The target is a DUF4325 domain-containing protein from Fusobacterium, possibly a single domain of it.

Target sequence: MKIKVFEIIGGQFAVSAEKGKTLYDSIVKNISLGEIPIILDFEGIEMTISTFFNLAYGELFKDYTEEEVEKLVKFENAKEISLSQIKQVKINALKLYRRGVD

Starting nanobody, numbered sequentially along the chain: QVQLQESGGGVVGPGGSLRLACAFSGRLSSIFRAAWFRQTPGEERDFVAAIIIQDGITSYGDFVEGRFTITRDNAKNTVNLQMNFLKPEDTADYYCAARNSPVGGGRYRYWGQGTQVTVSS

The two are predicted to dock like this:
Amino acid sequence: MKIKVFEIIGGQFAVSAEKGKTLYDSIVKNISLGEIPIILDFEGIEMTISTFFNLAYGELFKDYTEEEVEKLVKFENAKEISLSQIKQVKINALKLYRRGVD
Amino acid sequence: QVQLQESGGGVVGPGGSLRLACAFSGRLSSIFRAAWFRQTPGEERDFVAAIIIQDGITSYGDFVEGRFTITRDNAKNTVNLQMNFLKPEDTADYYCAARNSPVGGGRYRYWGQGTQVTVSS
């Protein structure tokens, strides 16, 4: 399932927690429907911040392993700065959330 | 209310195999994600394996190293763990757990009572 991030957040600036939560909710909805893998298309996005990705992507590691998230979510057309933010958000989330404890 | 019951535990020598089963009181289609955990006395619970029931997507704890396979059996209403090349370090109580939602805040709603696996020389 391809999701145009520009359409989901309503613009070119992925620079808030609220927009991150909006994208997260769309990702979870598609997971529940079996519309996977979910391809996040960043075409038209001009700026992202780590706070956006913490909510949109990092929160998934509460409920899924790294292996599962890699199978569930793919990125397309993201700028190098956004890919760097995604990578660091994943690293931090894996340190914060213990998979399979409680 | 879903009830989970593990079976298939026992004593085996190093390099041996065991097959664990987790039986569900309801239909497997009402479960979103099932998992196996293990625990030794005085230690934290370790993640072993998980499966997303609808899609068949699996994942494994690092210590598994390709030795275990989680599967679902819709006809028998079970989630199974095939354990091969068992080591003494695999000795633990094994628990199945499940949640019926794509998200759970890092928690599983349903837990079994556990089945003991002992790997001894």
């Amino acid at each position: 399932m391809k999701i145009k991030v520009f359409e989901i957040i309503g613009g070119q600036f992925a620079v808030s927690a609220e927009k991150g939560k909006t994208l997260y909710d769309s990702i979870v909805k598609n997971i529940s429907l079996g519309e996977i893998p979910i391809i996040l298309d960043f075409e038209g996005i001009e700026m992202t911040i780590s706070t956006f990705f913490n909510l949109a992507y990092g929160e998934l590691f509460k409920d899924y392993t790294e292996e599962e998230v890699e199978k569930l979510v793919k990125f397309e057309n993201a700028k190098e700065i956004s890919l760097s933010q995604i990578k660091q958000v994943k690293i931090n989330a894996l340190k914060l959330y213990r998979r399979g404890v409680d | 209310q879903v009830q989970l019951q593990e079976s298939g535990g026992g004593v085996v020598g190093p390099g041996g195999s065991l097959r664990l089963a987790c039986a569900f009181s309801g239909r497997l289609s009402s479960i979103f994600r099932a998992a196996w955990f293990r625990q030794t006395p005085g230690e934290e619970r370790d993640f072993v394996a998980a499966i997303i029931i609808q899609d068949g997507i699996t994942s494994y704890g690092d210590f598994v190293e390709g030795r275990f396979t989680i599967t679902r059996d819709n006809a028998k209403n079970t989630v199974n763990l095939q354990m091969n090349f068992l080591k003494p370090e695999d000795t633990a109580d094994y628990y199945c757990a499940a949640r019926n939602s794509p998200v759970g805040g890092g928690r599983y709603r349903y837990w079994g009572q556990g089945t003991q696996v002992t790997v001894s020389s």

All structures and binding outcomes here are computed predictions, and none has been measured.

## Mutant 1: Gln54Val

Gln54Val, in the binder's CDR2, gives a predicted loss. Gln54 only grazes the target's Ser32, Leu33 and Gly34, and valine keeps no consistent contact at all, perhaps because it is too short to reach them. A new contact between the binder's Phe37 and the target's Val101 does not make up the difference. The starting design remains the parent sequence.

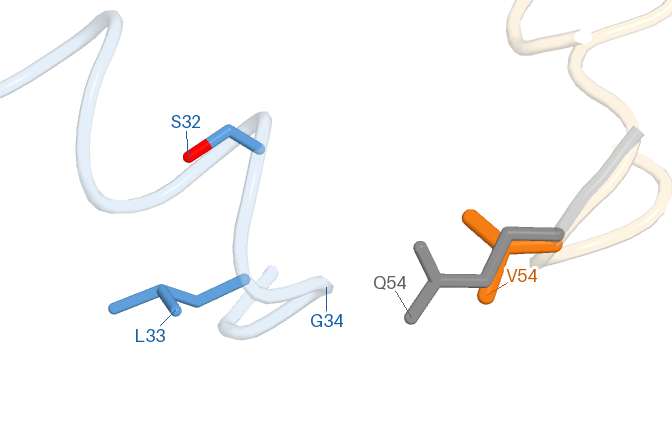
Gln54Val beside target Ser32, Leu33 and Gly34, with the old side chain in gray, the new one in orange and target residues in blue. These views use one predicted model apiece and draw its polar contacts as dashes; only those that persist from model to model count as bonds in the text.

## Mutant 2: Arg33His/Val103Lys

Arg33His/Val103Lys leaves predicted binding about level. In CDR1, Arg33 lies against the target's Tyr64 and forms a salt bridge with Glu68, whereas histidine touches and hydrogen-bonds to Glu68 alone. In CDR3, Lys103 keeps valine's contact with target Val28, adds Tyr24 and pairs with Asp25. One substitution may offset the other, or both may be neutral. Neither is kept.

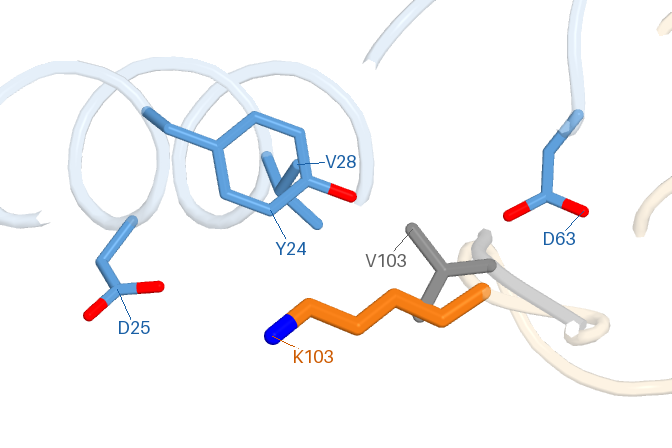
Val103Lys with target Tyr24, Asp25, Val28 and Asp63.

## Mutant 3: Arg33Lys

Arg33Lys outperforms the parent sequence in silico. Lysine preserves the salt bridge to target Glu68 and trades arginine's contact with Tyr64 for a hydrogen bond to the Asp63 backbone. The binder's Ser59 also gains a hydrogen bond to Glu68. The compact amine probably fits between these acceptors better than a broad guanidinium group does. Lys33 is carried forward.

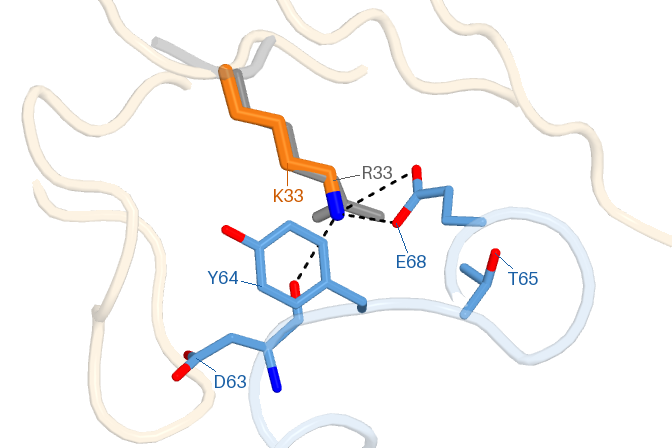
Arg33Lys with target Asp63, Tyr64, Thr65 and Glu68.

## Mutant 4: Ser59Asp/Gly104Gln

Ser59Asp/Gly104Gln brings a large predicted loss, with no reliable placement of the binder. In the parent sequence, CDR2's Ser59 hydrogen-bonds to target Thr65 and Glu68 and sits against Glu67, while CDR3's Gly104 makes a backbone hydrogen bond to Asp63. Aspartate could be repelled by the glutamates, and glutamine could distort the loop. The pair does not reveal which matters more, and both are dropped.

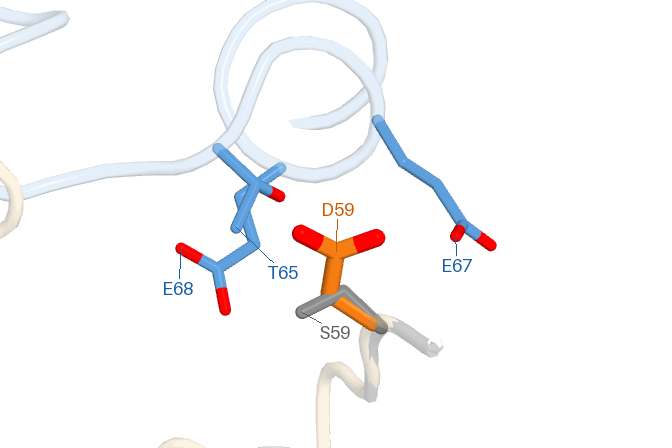
Ser59Asp laid onto the parent sequence's pose, with target Thr65, Glu67 and Glu68.

## Mutant 5: Ile57Val

Ile57Val underperforms by a wide margin in silico and is rejected. Ile57, in CDR2, rests against the target's Ile36 and Leu72, and the valine mutant has no dependable bound structure. Valine is only one carbon smaller, which suggests that this hydrophobic patch needs the full reach of isoleucine.

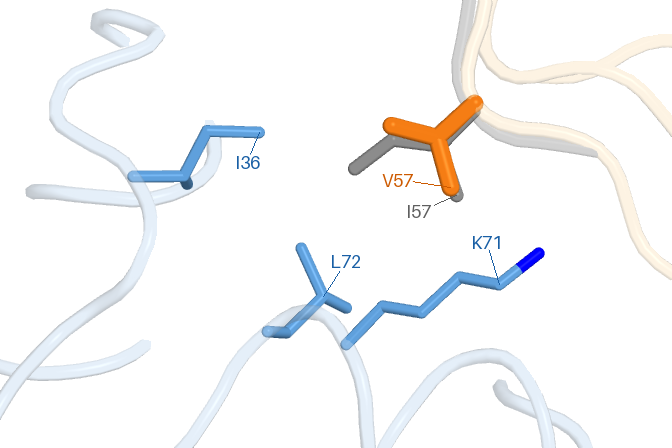
Ile57Val laid onto the parent sequence's pose, with target Ile36, Lys71 and Leu72.

## Mutant 6: Asp55Tyr/Gly105Pro

A large predicted loss follows from Asp55Tyr/Gly105Pro. In the parent sequence, CDR2's Asp55 touches target Ile36 and CDR3's Gly105 hydrogen-bonds to Asp63 through its backbone, but the mutant's binding mode is uncertain. Proline restricts the backbone and has no amide hydrogen to donate, while tyrosine adds considerable bulk. Either could be responsible, and neither is kept.

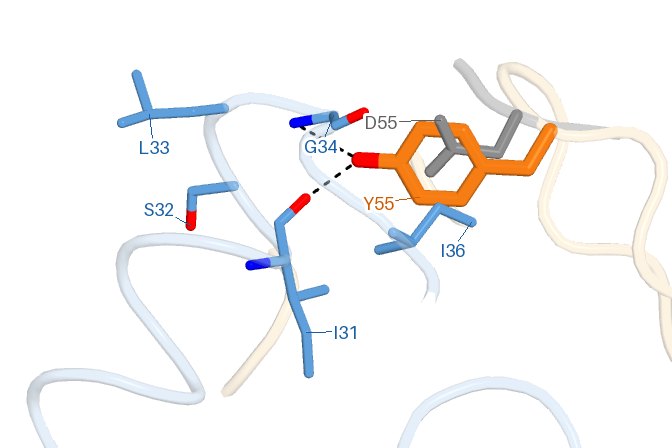
Asp55Tyr with target Ile31, Ser32, Leu33, Gly34 and Ile36.

## Mutant 7: Phe32His/Gln54Ile

Phe32His/Gln54Ile yields a predicted gain. In CDR1, Phe32 makes nonpolar contact with target Ile31 and Tyr64, whereas histidine keeps an aromatic ring and hydrogen-bonds to Tyr64. Ile54 settles against target Leu33 and Gly34, which glutamine only brushes, so its extra length over valine may be useful. The credit cannot be divided between the substitutions, and both enter the parent sequence.

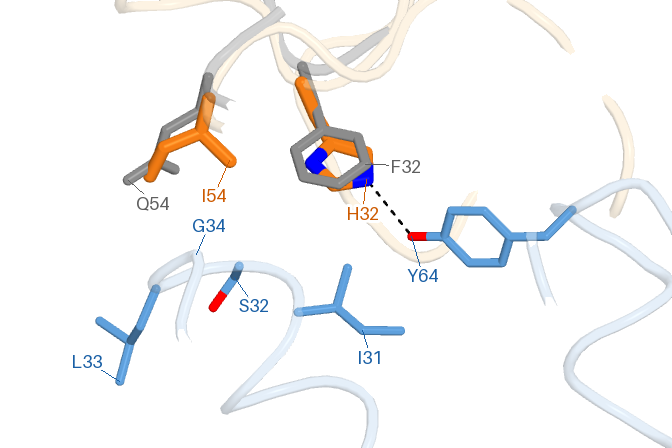
Phe32His and Gln54Ile with target Ile31, Ser32, Leu33, Gly34 and Tyr64.

## Mutant 8: Ile57Val

On the updated parent sequence, Ile57Val again produces a large predicted loss. Ile57 now contacts target Glu68 and Lys71 as well as Ile36 and Leu72, and shortening it once more leaves the complex poorly defined. The same result in two backgrounds strengthens the inference that a close fit matters here. Isoleucine stays.

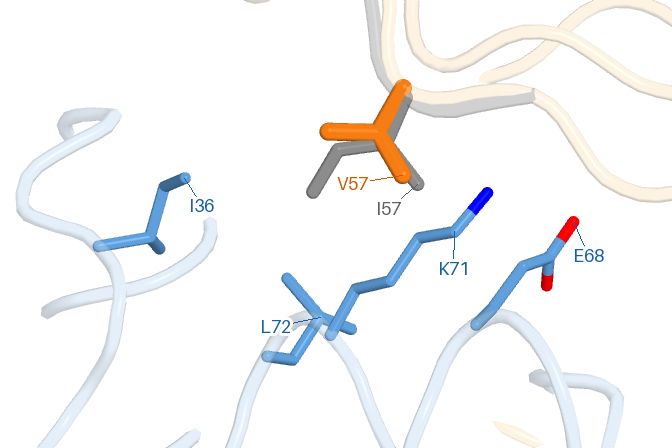
Ile57Val laid onto the parent sequence's pose, with target Ile36, Glu68, Lys71 and Leu72.

## Mutant 9: Gly104Asn

Gly104Asn falls far below the parent sequence in silico and is discarded. Glycine's backbone hydrogen bond to target Asp63 gives way to a glancing contact with Lys71, and the binder's Trp111 loses touch with target Asp102. These changes suggest a shifted binding mode, perhaps because the loop needs glycine's small size or backbone freedom to approach Asp63.

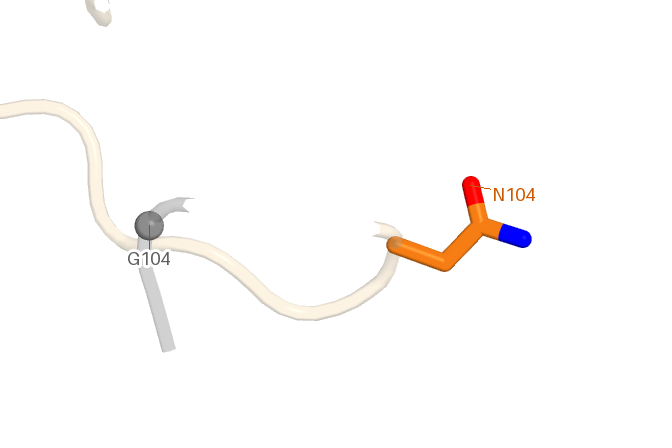
Gly104Asn, with the earlier binder laid onto the new pose and no target residue close enough to be drawn.

## Mutant 10: Gly106Arg

With Gly106Arg, in CDR3, the predicted loss is large. Arginine reaches target Lys62 but gives up glycine's backbone hydrogen bond to Asp63. The binder's Arg99 also switches from hydrogen-bonding to the Asp63 backbone to forming a salt bridge with its side chain. The new charge pair appears to be a poor exchange for the original arrangement, and Gly106 is retained.

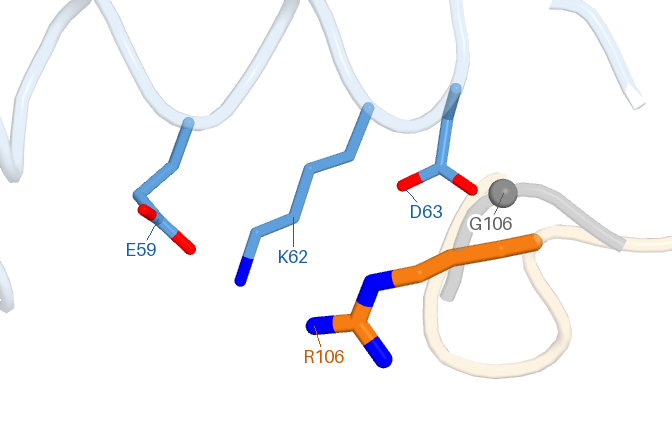
Gly106Arg with target Glu59, Lys62 and Asp63.

## Mutant 11: Gly106Leu

Gly106Leu also underperforms heavily in silico. Leucine only skims target Lys62 and Val101, the backbone bond from position 106 to Asp63 disappears, and the binder's Arg99 makes the same switch to a salt bridge. Since charged and nonpolar replacements behave alike, the likely cause is added bulk or lost flexibility. The parent sequence is unchanged.

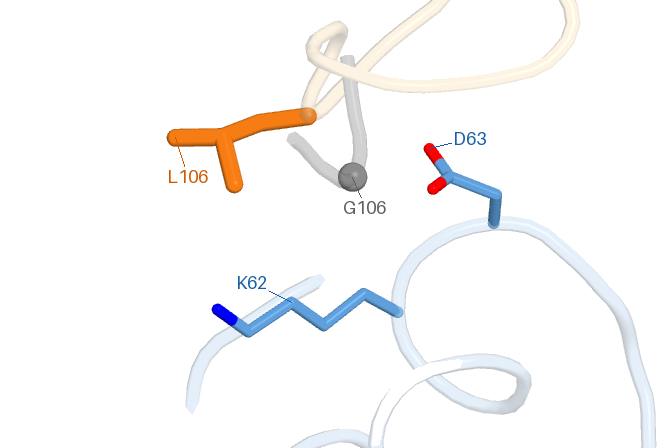
Gly106Leu with target Lys62 and Asp63.

## Mutant 12: Arg107Trp

Arg107Trp results in a large predicted loss, and the mutant cannot be placed with any certainty. Arg107, in CDR3, only lightly contacts target Asp63 and Asp102, so its contacts do not explain an effect this large. Its charge may suit the acidic surroundings, or tryptophan may disturb the neighboring glycines. Arginine stays.

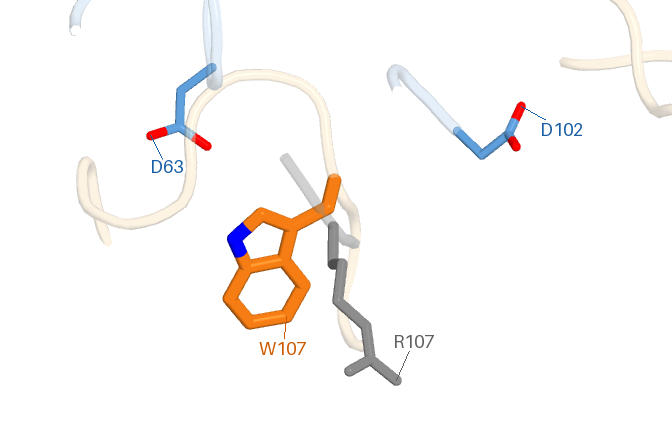
Arg107Trp laid onto the parent sequence's pose, with target Asp63 and Asp102.

## Mutant 13: Ser59Arg

In silico, Ser59Arg strongly underperforms and is set aside. Serine hydrogen-bonds to target Thr65 and Glu68 and lies close to Glu67, while the arginine mutant yields no trustworthy complex. A positive charge might seem suited to these glutamates, but the site probably has room only for a small polar group. That reading is also compatible with the earlier mutant containing Asp59.

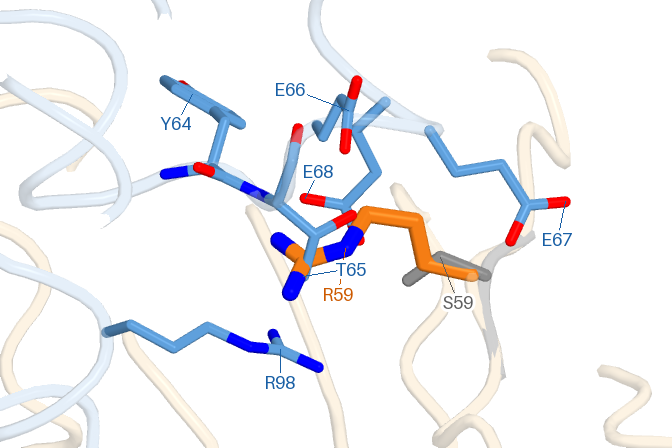
Ser59Arg laid onto the parent sequence's pose, with target Tyr64, Thr65, Glu66, Glu67, Glu68 and Arg98.

## Mutant 14: Asp55Glu/Gly104Pro

Asp55Glu/Gly104Pro causes a large predicted loss. The parent sequence has Asp55 against target Ile36 and the Gly104 backbone bonded to Asp63, but the mutant's orientation is unresolved. Proline is a plausible cause, given the effect of replacing Gly104 with asparagine, although a longer acid beside Ile36 could contribute. Both substitutions are dropped.

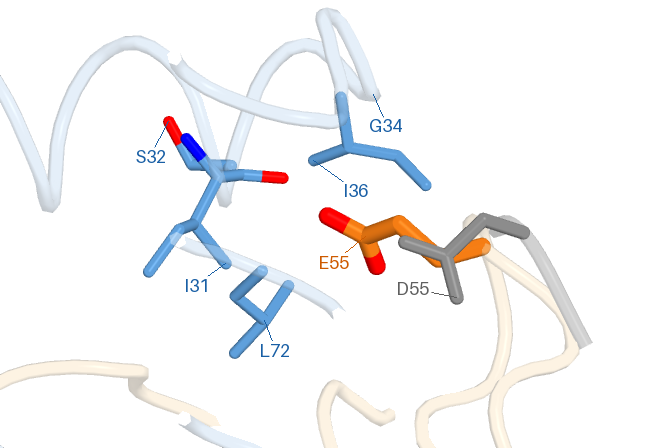
Asp55Glu with target Ile31, Ser32, Gly34, Ile36 and Leu72.

## Mutant 15: Asp55Ser

Asp55Ser delivers a predicted gain. Serine touches target Ile36 just as aspartate does, and the binder's His32 picks up a contact with Ile31. A small neutral residue probably costs less to strip of water beside a hydrophobic side chain than a carboxylate does. Ser55 joins the parent sequence.

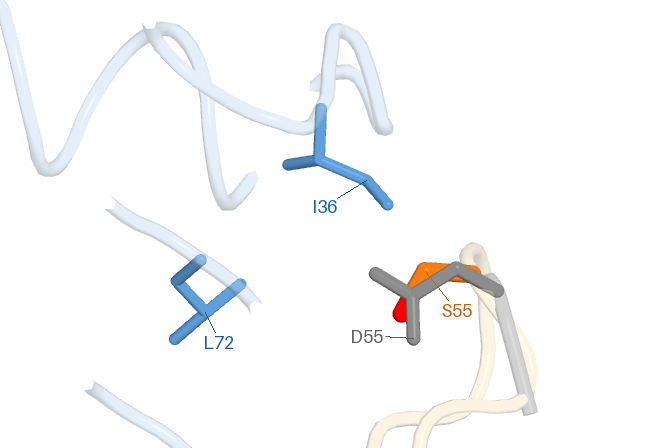
Asp55Ser with target Ile36 and Leu72.

## Mutant 16: Ala50Val

Ala50Val, in CDR2, underperforms the parent sequence in silico. Valine presses against target Glu68, which alanine scarcely reaches, and the binder's Ile52 and Ile57 gain contact with it too. However, binder Ser59 exchanges its hydrogen bond to Glu68 for one to Thr65, and binder Tyr60 loses its backbone bond to Glu67. Surrounding a carboxylate with nonpolar groups at the expense of polar partners may explain the loss. Ala50 is retained.

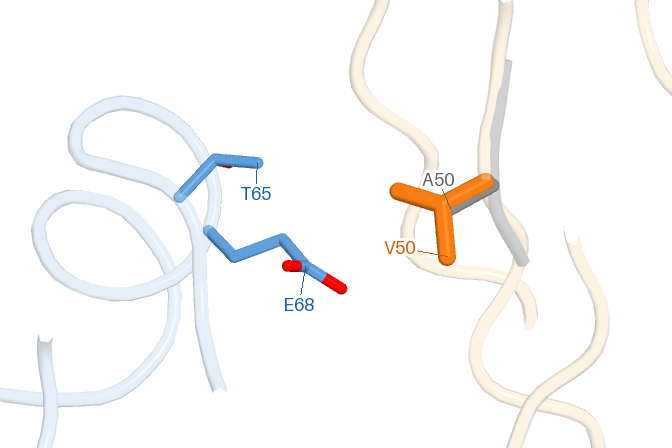
Ala50Val with target Thr65 and Glu68.

## Mutant 17: Arg99Phe/Gly106Trp

For Arg99Phe/Gly106Trp, both in CDR3, the outcome is a large predicted loss. The binder's Arg99 touches target Asp63 and hydrogen-bonds to its backbone, whereas phenylalanine finds no lasting partner. Trp106 lies against target Asp63 and Tyr64 but lacks glycine's backbone bond. Binder Gly104 also loses its bond to Asp63, Val103 leaves target Tyr24, and His32 leaves Ile31. The result fits the other Gly106 mutants, so the separate cost of Phe99 is unknown. Neither substitution is kept.

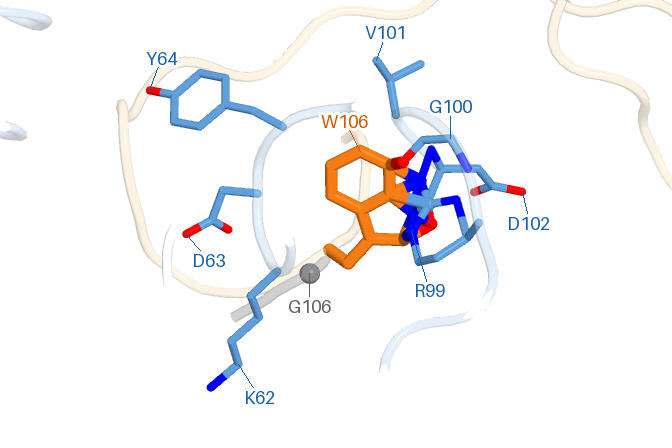
Gly106Trp with the target's Lys62, Asp63, Tyr64, Arg99, Gly100, Val101 and Asp102.

## Mutant 18: Pro102Leu/Gly105Ala

Pro102Leu/Gly105Ala, also in CDR3, substantially underperforms in silico. Leucine keeps proline's contacts with target Val28 and Ser32 and adds Ile31, but loses the backbone hydrogen bond to Tyr64. Ala105 preserves glycine's bond to Asp63. Elsewhere, among other shifts, binder Arg99 loses its bond to the Asp63 backbone, Val103 parts from Val28, and His32 moves off Ile31. Either substitution could be reshaping the loop, and both are rejected.

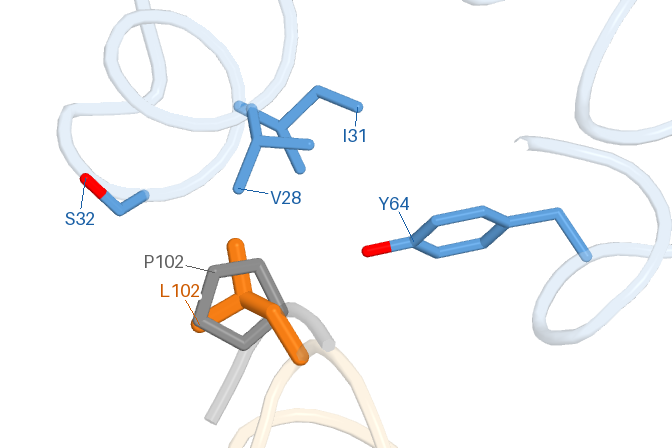
Pro102Leu with target Val28, Ile31, Ser32 and Tyr64.

## The final design and what the predictions favor

The best design is mutant 15, which carries Phe32His/Arg33Lys/Gln54Ile/Asp55Ser. It shows a large predicted gain over the starting nanobody, and its interface is modelled with confidence.

Final sequence: QVQLQESGGGVVGPGGSLRLACAFSGRLSSIHKAAWFRQTPGEERDFVAAIIIISGITSYGDFVEGRFTITRDNAKNTVNLQMNFLKPEDTADYYCAARNSPVGGGRYRYWGQGTQVTVSS

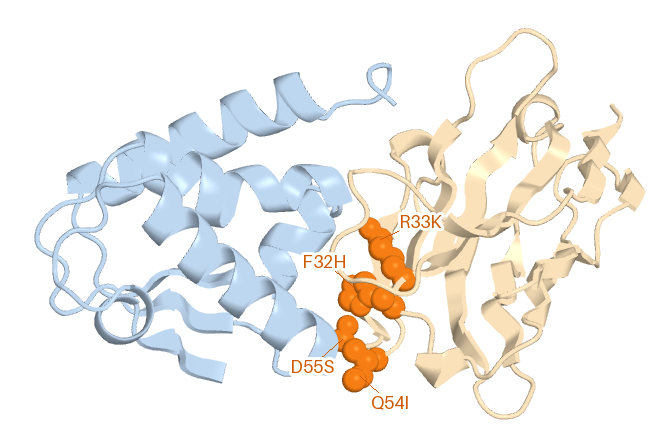
The whole final complex, with the target in pale blue, the binder in pale orange and the side chains that differ from the start as orange spheres.

Around target Asp63, the predictions favor a close approach by the CDR3 backbone. The binder's Gly104, Gly105 and Gly106 hydrogen-bond to this residue, and Arg99 binds its backbone. Single substitutions support keeping glycine at 104 and 106 and arginine at 107, while Arg99, Pro102 and Gly105 are changed only in pairs. Pro102 and Val103 supply nonpolar contact with the target helix bearing Tyr24, Val28 and Ser32.

At target Tyr64, Glu67 and Glu68, the favored partners are well-placed polar groups. Binder Lys33 links Glu68 to the Asp63 backbone, His32 hydrogen-bonds to Tyr64, and the small Ser59 bonds to Glu68. The backbones of binder Thr58 and Tyr60 secure target Lys71 and Glu67.

Against target Leu33, Ile36 and Leu72, the predictions favor aliphatic side chains of sufficient length, with a small neutral residue at binder position 55. Ile52, Ile54 and Ile57 cover this surface. The evidence is firmest for Ile57, since the benefit of Ile54 is not separated from that of His32.

The changes to avoid are shortening Ile57, placing valine at 50 or 54, putting a long charged side chain at 59, restoring the acid at 55, and adding bulk to the CDR3 glycines. Against this target, new contacts tend to bring a predicted loss when they displace the backbone hydrogen bonds already in place.